The target is the FKBP-type PPIase domain of trigger factor, a protein-folding chaperone, from Lactobacillus helveticus. The site is a patch of aromatic side chains bordered by glycine-rich loops.

Target sequence: GDTVTIDYKGTIDGKEFEGGSAENYSLELGSGAFIPGFEDQLIGHEAGDDVDVVVTFPKDYGAKDLAGKEAHFATKIHEVKSKQLP

Starting design, a 94-residue minibinder: SEEEVKEEARERIEVIYEQMKEFMRKGRIGRGVTKEDIEEIIEVMRKLVKNPSSERLHRRLRELIKKLKHKPIPYAKILLFALKEIARELRALQ

Structure prediction before any mutation:
């Protein structure tokens, strides 16, 4: 899939949590690198878009403080690149 | 109580380990992250439950996690931070 370069900042109840934020992260859509439902919300967006990605951590997620909680990821899309296959 | 903290820590460690194994099995834990990397971290965590104030074990944990840097995918990296928090809770028992 396409590769997007994004900033994201995740919060739960308005509070940031460790590992929930990054700048200029390169994400290949369809790779499965993010919380289920995260990548799907970026499909169809363009460079320059700001997207509020809303996901809920699974109730059985190993980080107890996050399990079952709704997180908001303020996401900015900087680039969308298609890879040319040989 | 101290015993309750240790028991919860042990349970949390094993849940995290099972979830990391599932990510590894599906090829979704991060390029360059090996099963051995994760197993060493979990082994140190299990020893910390038994010896919460061991400076040697806390130093080893920091070294192992630092070695991974940004290699784990974001979803797995949050679990590594959760292990660090458990270690801090165990250290605070002393």
């Amino acid at each position: 899939g396409d590769t997007v370069t994004i900033d994201y900042k995740g919060t739960i109840d308005g509070k940031e949590f460790e590992g929930g934020s990054a700048e200029n992260y390169s994400l290949e859509l369809g790779s499965g690198a993010f919380i289920p439902g995260f990548e799907d919300q970026l499909i169809g967006h363009e460079a320059g878009d700001d997207v509020d990605v809303v996901v809920t951590f699974p109730k059985d997620y190993g980080a107890k403080d996050l399990a079952g909680k709704e997180a908001h990821f303020a996401t900015k899309i900087h680039e969308v690149k298609s890879k040319q296959l040989p | 109580s101290e015993e309750e903290v240790k028991e919860e820590a042990r349970e949390r460690i094993e849940v995290i380990y099972e979830q990391m194994k599932e990510f590894m099995r599906k090829g979704r834990i991060g390029r360059g992250v090996t099963k051995e990397d994760i197993e060493e971290i979990i082994e140190v965590m299990r020893k910390l439950v038994k010896n919460p104030s061991s400076e040697r074990l806390h130093r080893r944990l920091r070294e192992l996690i630092k070695k991974l840097k940004h290699k784990p995918i974001p979803y797995a990296k949050i679990l590594l931070f959760a292990l660090k928090e458990i270690a801090r809770e165990l250290r605070a028992l002393q």

At the start, the binder's helix 4 lays P74, Y75, I78 and L79 across a surface that includes target F34, F57 and Y61, while helix 1 meets the target loop around G62. All structures and outcomes here are computed predictions, not measurements. Each candidate mutates the running best, initially the starting design.

## Candidate 1

What follows from Y to F at position 75, F to N at position 81 and R to A at position 88?

Result: The combination is predicted to be harmful. Binder Y75 sat among target I35, P36, F57 and Y61, binder F81 covered target E18 and G19, and binder R88 only grazed E18. The variant cannot be placed reliably, so the cause remains open.

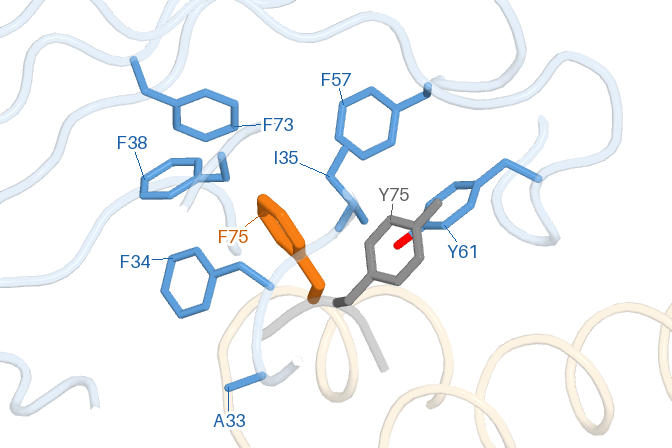
Y to F at position 75 near target I35, F57 and Y61, with the old side chain gray, the new orange and target residues blue. Only one of the repeated predictions is pictured each time, with dashes for its possible hydrogen bonds; some don't hold up in repeat predictions, and the text doesn't count them.

## Candidate 2

How do R to Q at position 12 and L to F at position 61 fare?

Result: The pair is predicted to bind better and becomes the running best. In helix 1, R12 brushed target K64, whereas Q12 hydrogen-bonds to the backbone of target G62. A neutral amide may suit a lysine's neighborhood better than a positive charge. Binder position 61, in helix 3, has no lasting target contact but could contribute indirectly.

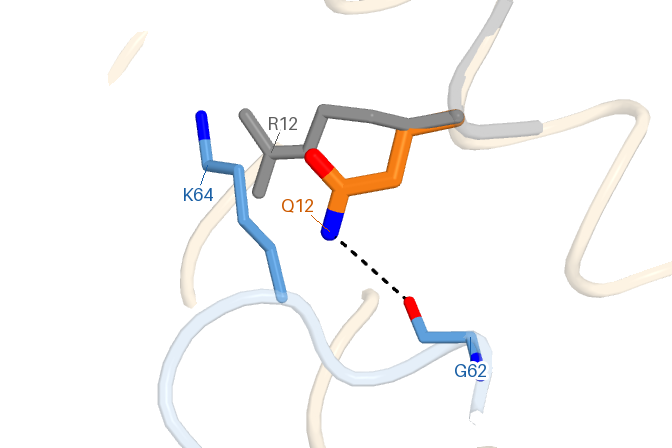
R to Q at position 12, with target G62 and K64.

## Candidate 3

What does P to L at position 74 do?

Result: It is predicted to be strongly deleterious. At the start of helix 4, P74 nestled against target Y8, Y25, A33 and F34; with leucine, no dependable binding arrangement emerges. Proline's compact, rigid ring probably suits both the helix start and this surface.

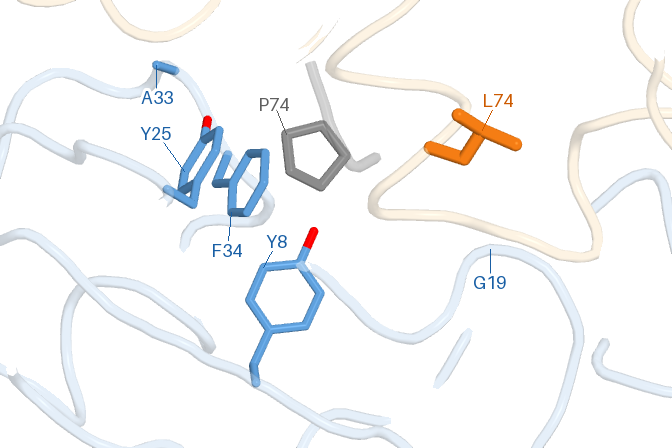
P to L at position 74, with target Y8, Y25, A33 and F34.

## Candidate 4

What about Y to F at position 75 with F to L at position 81?

Result: This candidate scores below the running best. Binder F75 reaches target F57 but loses the P36 contact and the backbone hydrogen bond to A33. Binder L81 keeps target E18 but not G19, perhaps because a flat ring covers glycine better. Either mutation could be responsible.

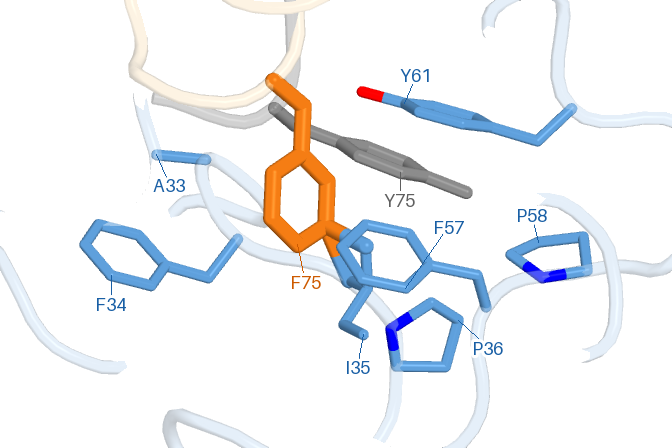
Y to F at position 75, with target A33, P36, F57 and Y61.

## Candidate 5

What is the effect of K to Q at position 77?

Result: It is predicted to be neutral and is not kept. This helix 4 residue loses its contact with target G19, which therefore seems dispensable.

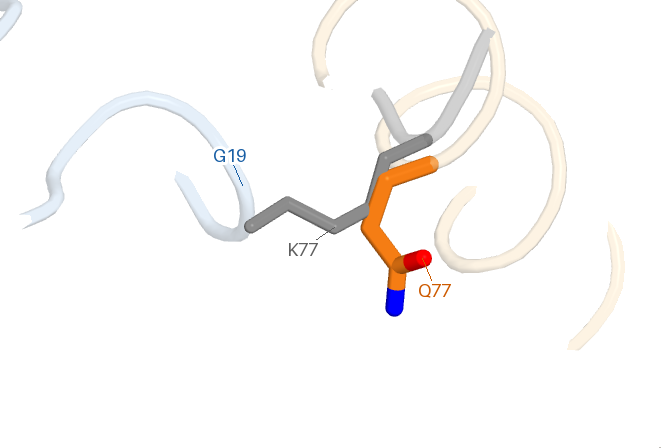
K to Q at position 77, with target G19.

## Candidate 6

How does helix 4 respond to I to R at position 78, L to H at position 79 and A to L at position 82?

Result: The variant is predicted to bind far worse, and its placement is uncertain. Binder I78 lay against target F17, G19, F57 and Y61, while binder L79 and A82 lined target Y61 to A63. Added charge, polarity and bulk plausibly disrupt this close, nonpolar fit, though their effects cannot be separated.

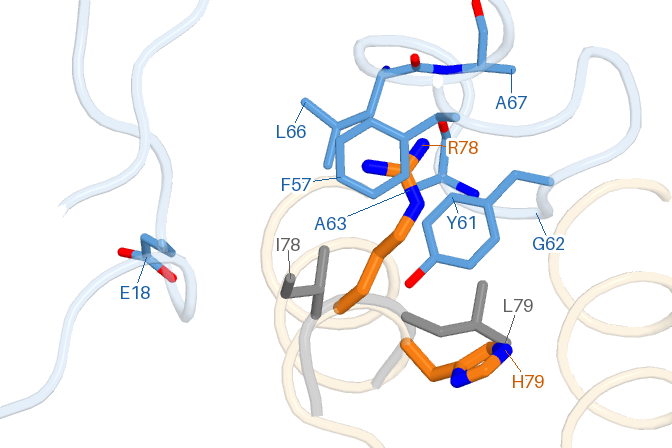
I to R at position 78 and L to H at position 79, overlaid on the earlier design's pose near target F57, Y61 and A63.

## Candidate 7

What happens with I to L at position 73?

Result: The mutation is predicted to be harmless, but is not carried forward. In the loop before helix 4, either side chain rests on target A33, consistent with their similar size and hydrophobicity.

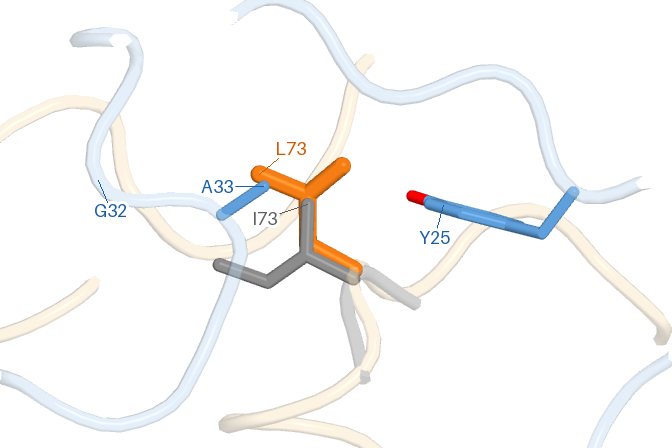
I to L at position 73, with target Y25, G32 and A33.

## Candidate 8

How do I to Y at position 16 and I to K at position 73 fare?

Result: They score far below the running best. Binder I16 pressed on target G62, a contact that tyrosine fails to hold, while binder K73 still meets target A33. Lost helix 1 packing, a charge in a nonpolar spot, or both may explain the drop.

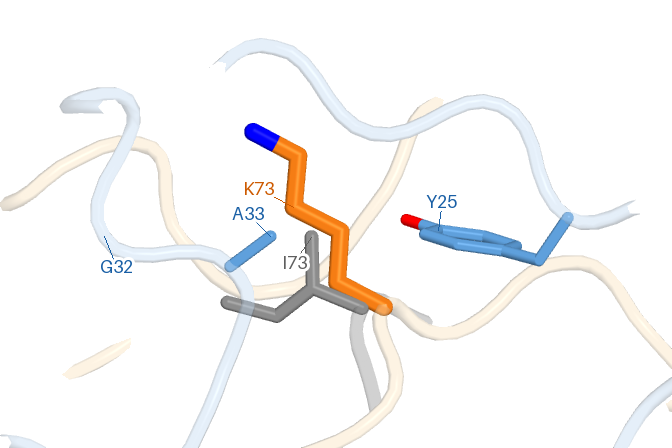
I to K at position 73, with target Y25, G32 and A33.

## Candidate 9

What follows from I to F at position 73 and K to R at position 84?

Result: The pair is predicted to be beneficial and is carried forward. Binder F73 retains the contact with target A33, and binder R84 retains the salt bridge to target E18. A broader ring or arginine's spread-out charge might fit better, but the contacts show no clear cause.

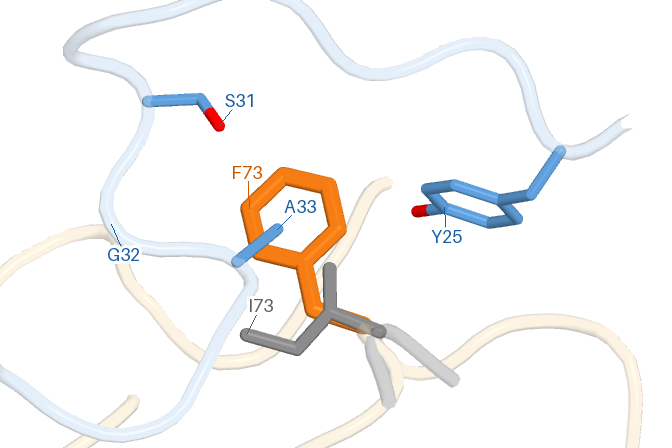
I to F at position 73, with target Y25, S31, G32 and A33.

## Candidate 10

What does F to Y at position 81 do?

Result: It is predicted to be helpful and joins the running best. The ring still covers target E18 and G19, and binder loop residue R28 now reaches target G32. The hydroxyl may suit this polar edge, although no new hydrogen bond appears.

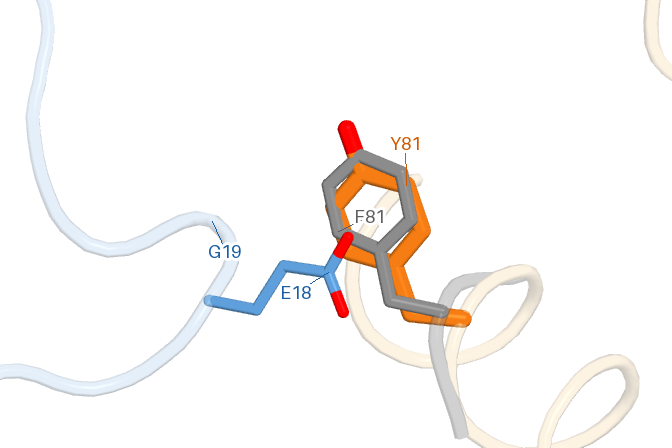
F to Y at position 81, with target E18 and G19.

## Candidate 11

What about M to W at position 20, I to A at position 38 and P to M at position 72?

Result: This candidate scores above the running best and replaces it. These positions, in helix 1, helix 2 and a loop, make no persistent target contact before or after. Binder L79 gains packing against target A63, so a subtle adjustment of the fold is possible.

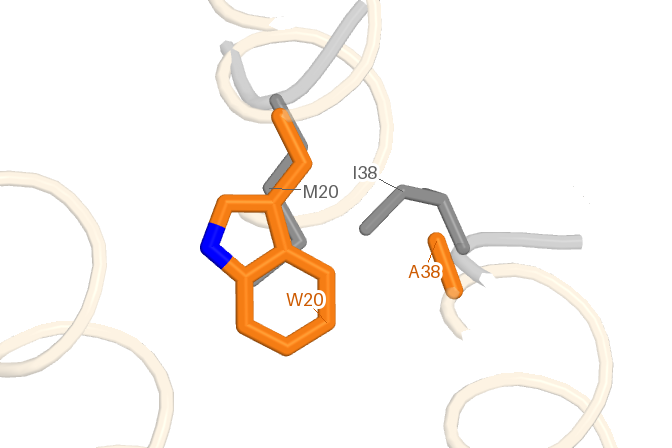
M to W at position 20 and I to A at position 38, with no target residue near enough to draw.

## Candidate 12

How does helix 1 respond to E to D at position 8 and I to T at position 16?

Result: The variant is predicted to bind worse. Binder position 8 only skims target K64 either way, but binder T16 nearly loses the contact that isoleucine made with target G62. The smaller, more polar threonine is the likelier cause.

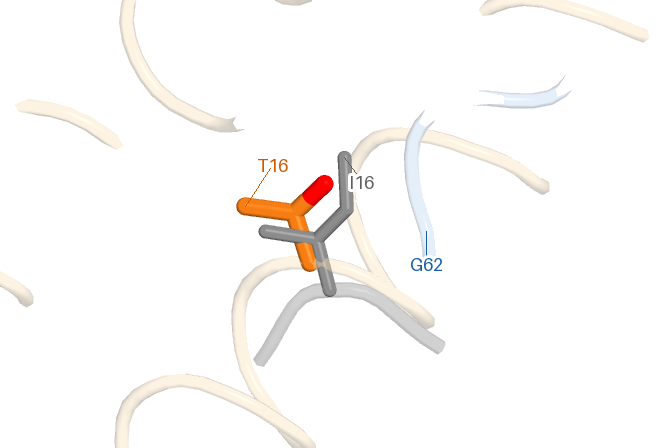
I to T at position 16, with target G62.

## Candidate 13

What is the effect of R to M at position 84?

Result: It is predicted to be deleterious. Uncharged methionine cannot keep the salt bridge to target E18, and binder Q12 also loses its hydrogen bond to target G62. As a lone mutation, this supports a role for positive charge here.

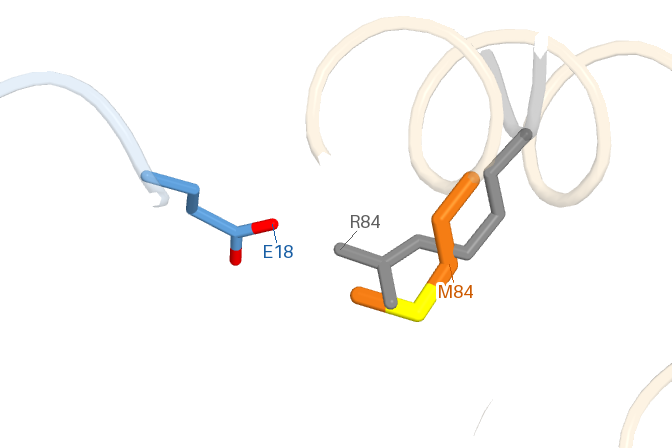
R to M at position 84, with target E18.

## Candidate 14

What happens with K to R at position 69?

Result: It scores about level with the running best and is not adopted. This helix 3 position stays positive, and neither side chain engages the target consistently.

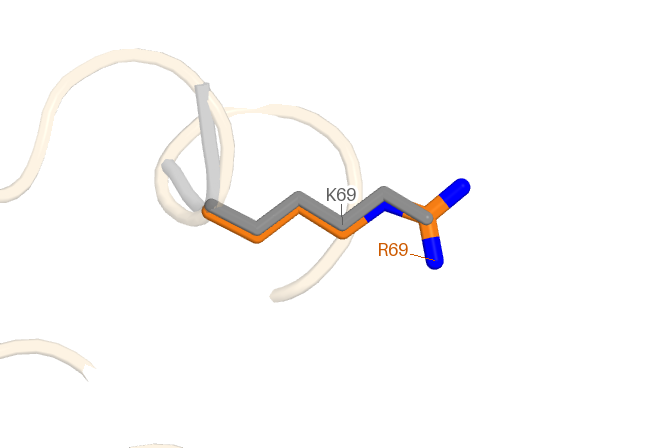
K to R at position 69, with no target residue near enough to draw.

## Candidate 15

How do V to A at position 15 and Y to F at position 75 fare?

Result: They are predicted to be very harmful. Binder position 15 loses its faint touch on target D60 and G62. Binder F75 lacks tyrosine's hydroxyl, yet keeps its contacts and adds target P58. The contacts do not explain so large a drop.

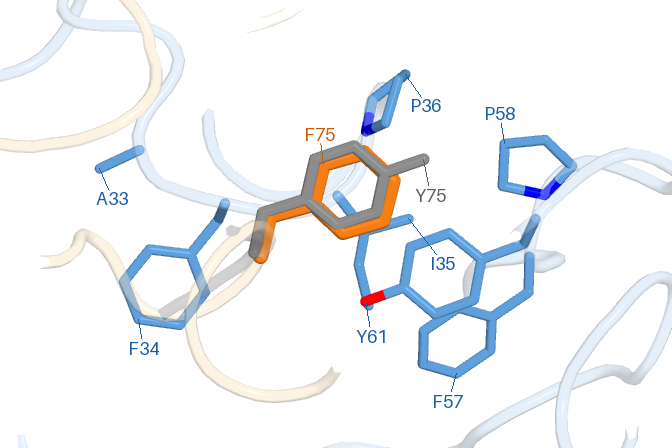
Y to F at position 75, with target I35, F57, P58 and Y61.

## Candidate 16

What follows from Y to E at position 75 and R to E at position 84?

Result: The pair scores below the running best. Binder E75 keeps target I35 and Y61 but gives up A33, F34, P36 and F57, leaving a charge in a hydrophobic pocket. Binder E84 faces target E18 with a like charge where there was a salt bridge. Both mutations plausibly contribute.

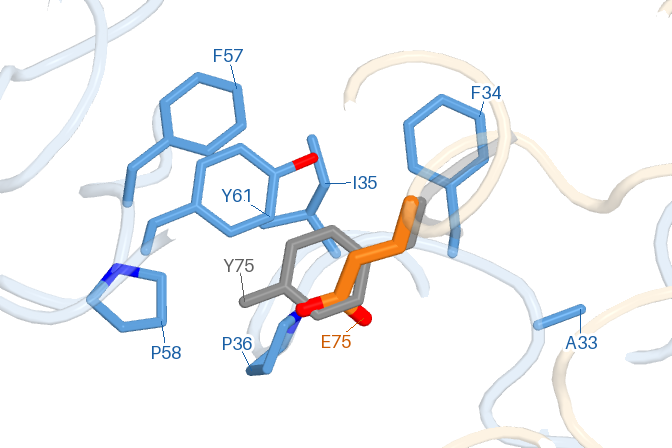
Y to E at position 75, with target F34, I35, P36, F57 and Y61.

## Candidate 17

What about V to K at position 15, Y to F at position 75 and L to V at position 79?

Result: This candidate is predicted to bind much worse. Binder K15 holds no target contact and F75 preserves the pocket contacts, while the shorter V79 reaches target Y61 but no longer G62 or A63. Binder Q19 loses its hydrogen bond to target D60, and binder E85 approaches the similarly charged target E18. A looser hold on the loop may matter, but no mutation is isolated.

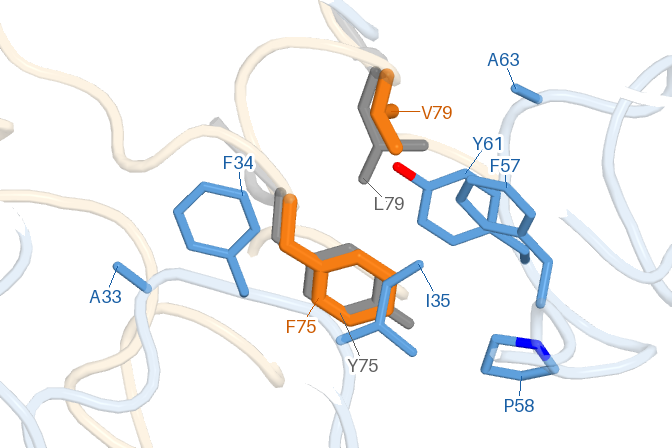
Y to F at position 75 and L to V at position 79, with target F57, Y61 and A63.

## Candidate 18

What does P to F at position 74 do?

Result: It is predicted to be harmful. The larger ring leaves target Y25 and reaches target Y8, G20, I35 and F73, while binder I78 loses target F57. As with leucine, extra hydrophobic bulk seems a poor substitute for proline's shape.

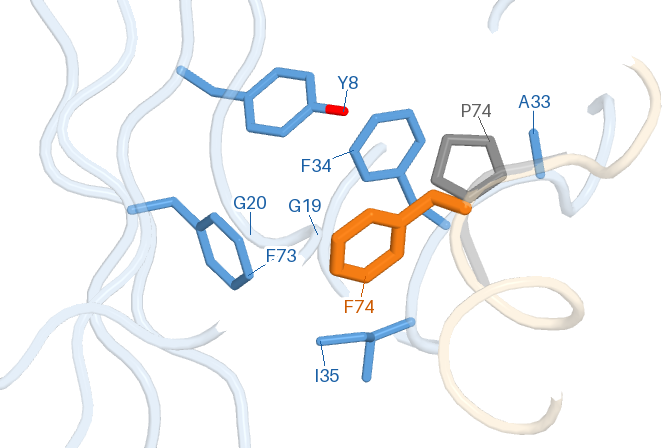
P to F at position 74, with target Y8, G20, F34, I35 and F73.

## Candidate 19

How do Q to M at position 12, R to M at position 28 and R to L at position 84 fare?

Result: Together they score below the running best. The binder loses Q12's hydrogen bond to target G62, most of R28's contact with target G32, and R84's salt bridge to target E18. Nonpolar side chains cannot replace the polar bonds, which probably accounts for the decline.

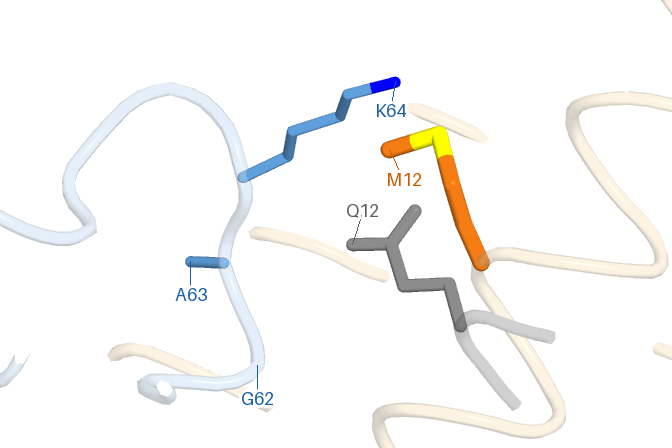
Q to M at position 12, with target G62, A63 and K64.

## The overall best

Candidate 11 is the overall best and is predicted to bind far better than the start. It carries Q12, W20, A38, F61, M72, F73, Y81 and R84.

Final sequence: SEEEVKEEAREQIEVIYEQWKEFMRKGRIGRGVTKEDAEEIIEVMRKLVKNPSSERLHRRFRELIKKLKHKMFPYAKILLYALREIARELRALQ

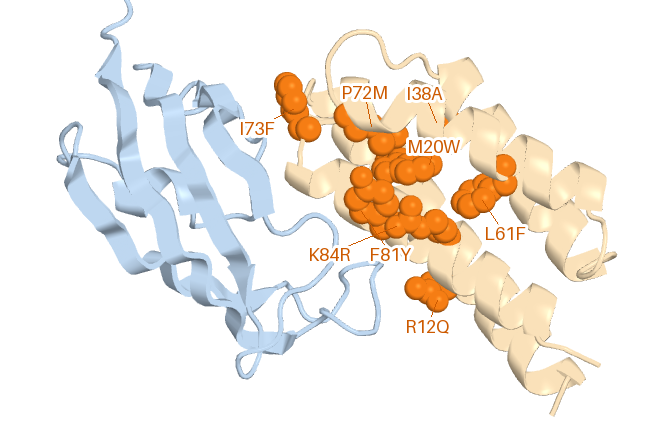
The final complex, with the target pale blue, the binder pale orange and side chains that differ from the start as orange spheres.

## What this target wants

The predictions favor a hydrophobic core on binder helix 4: proline at 74 against target Y25 and F34, tyrosine at 75 among target I35, F57 and Y61, and I78, L79 and a small A82 along target Y61 to A63. Every candidate replacing binder Y75 scores lower, though each also carries other mutations, and the evidence for binder positions 78, 79 and 82 is similarly entangled.

Around that core, they favor a hydrophobic residue at binder position 73, tyrosine at 81 and a positive charge at 84, the last two facing target E18. On helix 1, they favor glutamines at 12 and 19 to hydrogen-bond with the target backbone, and isoleucine at 16 to cover target G62.

The predictions argue against bulky replacements for binder P74, charges in the core, shorter side chains at binder positions 16 and 79, and nonpolar or acidic replacements for binder R84.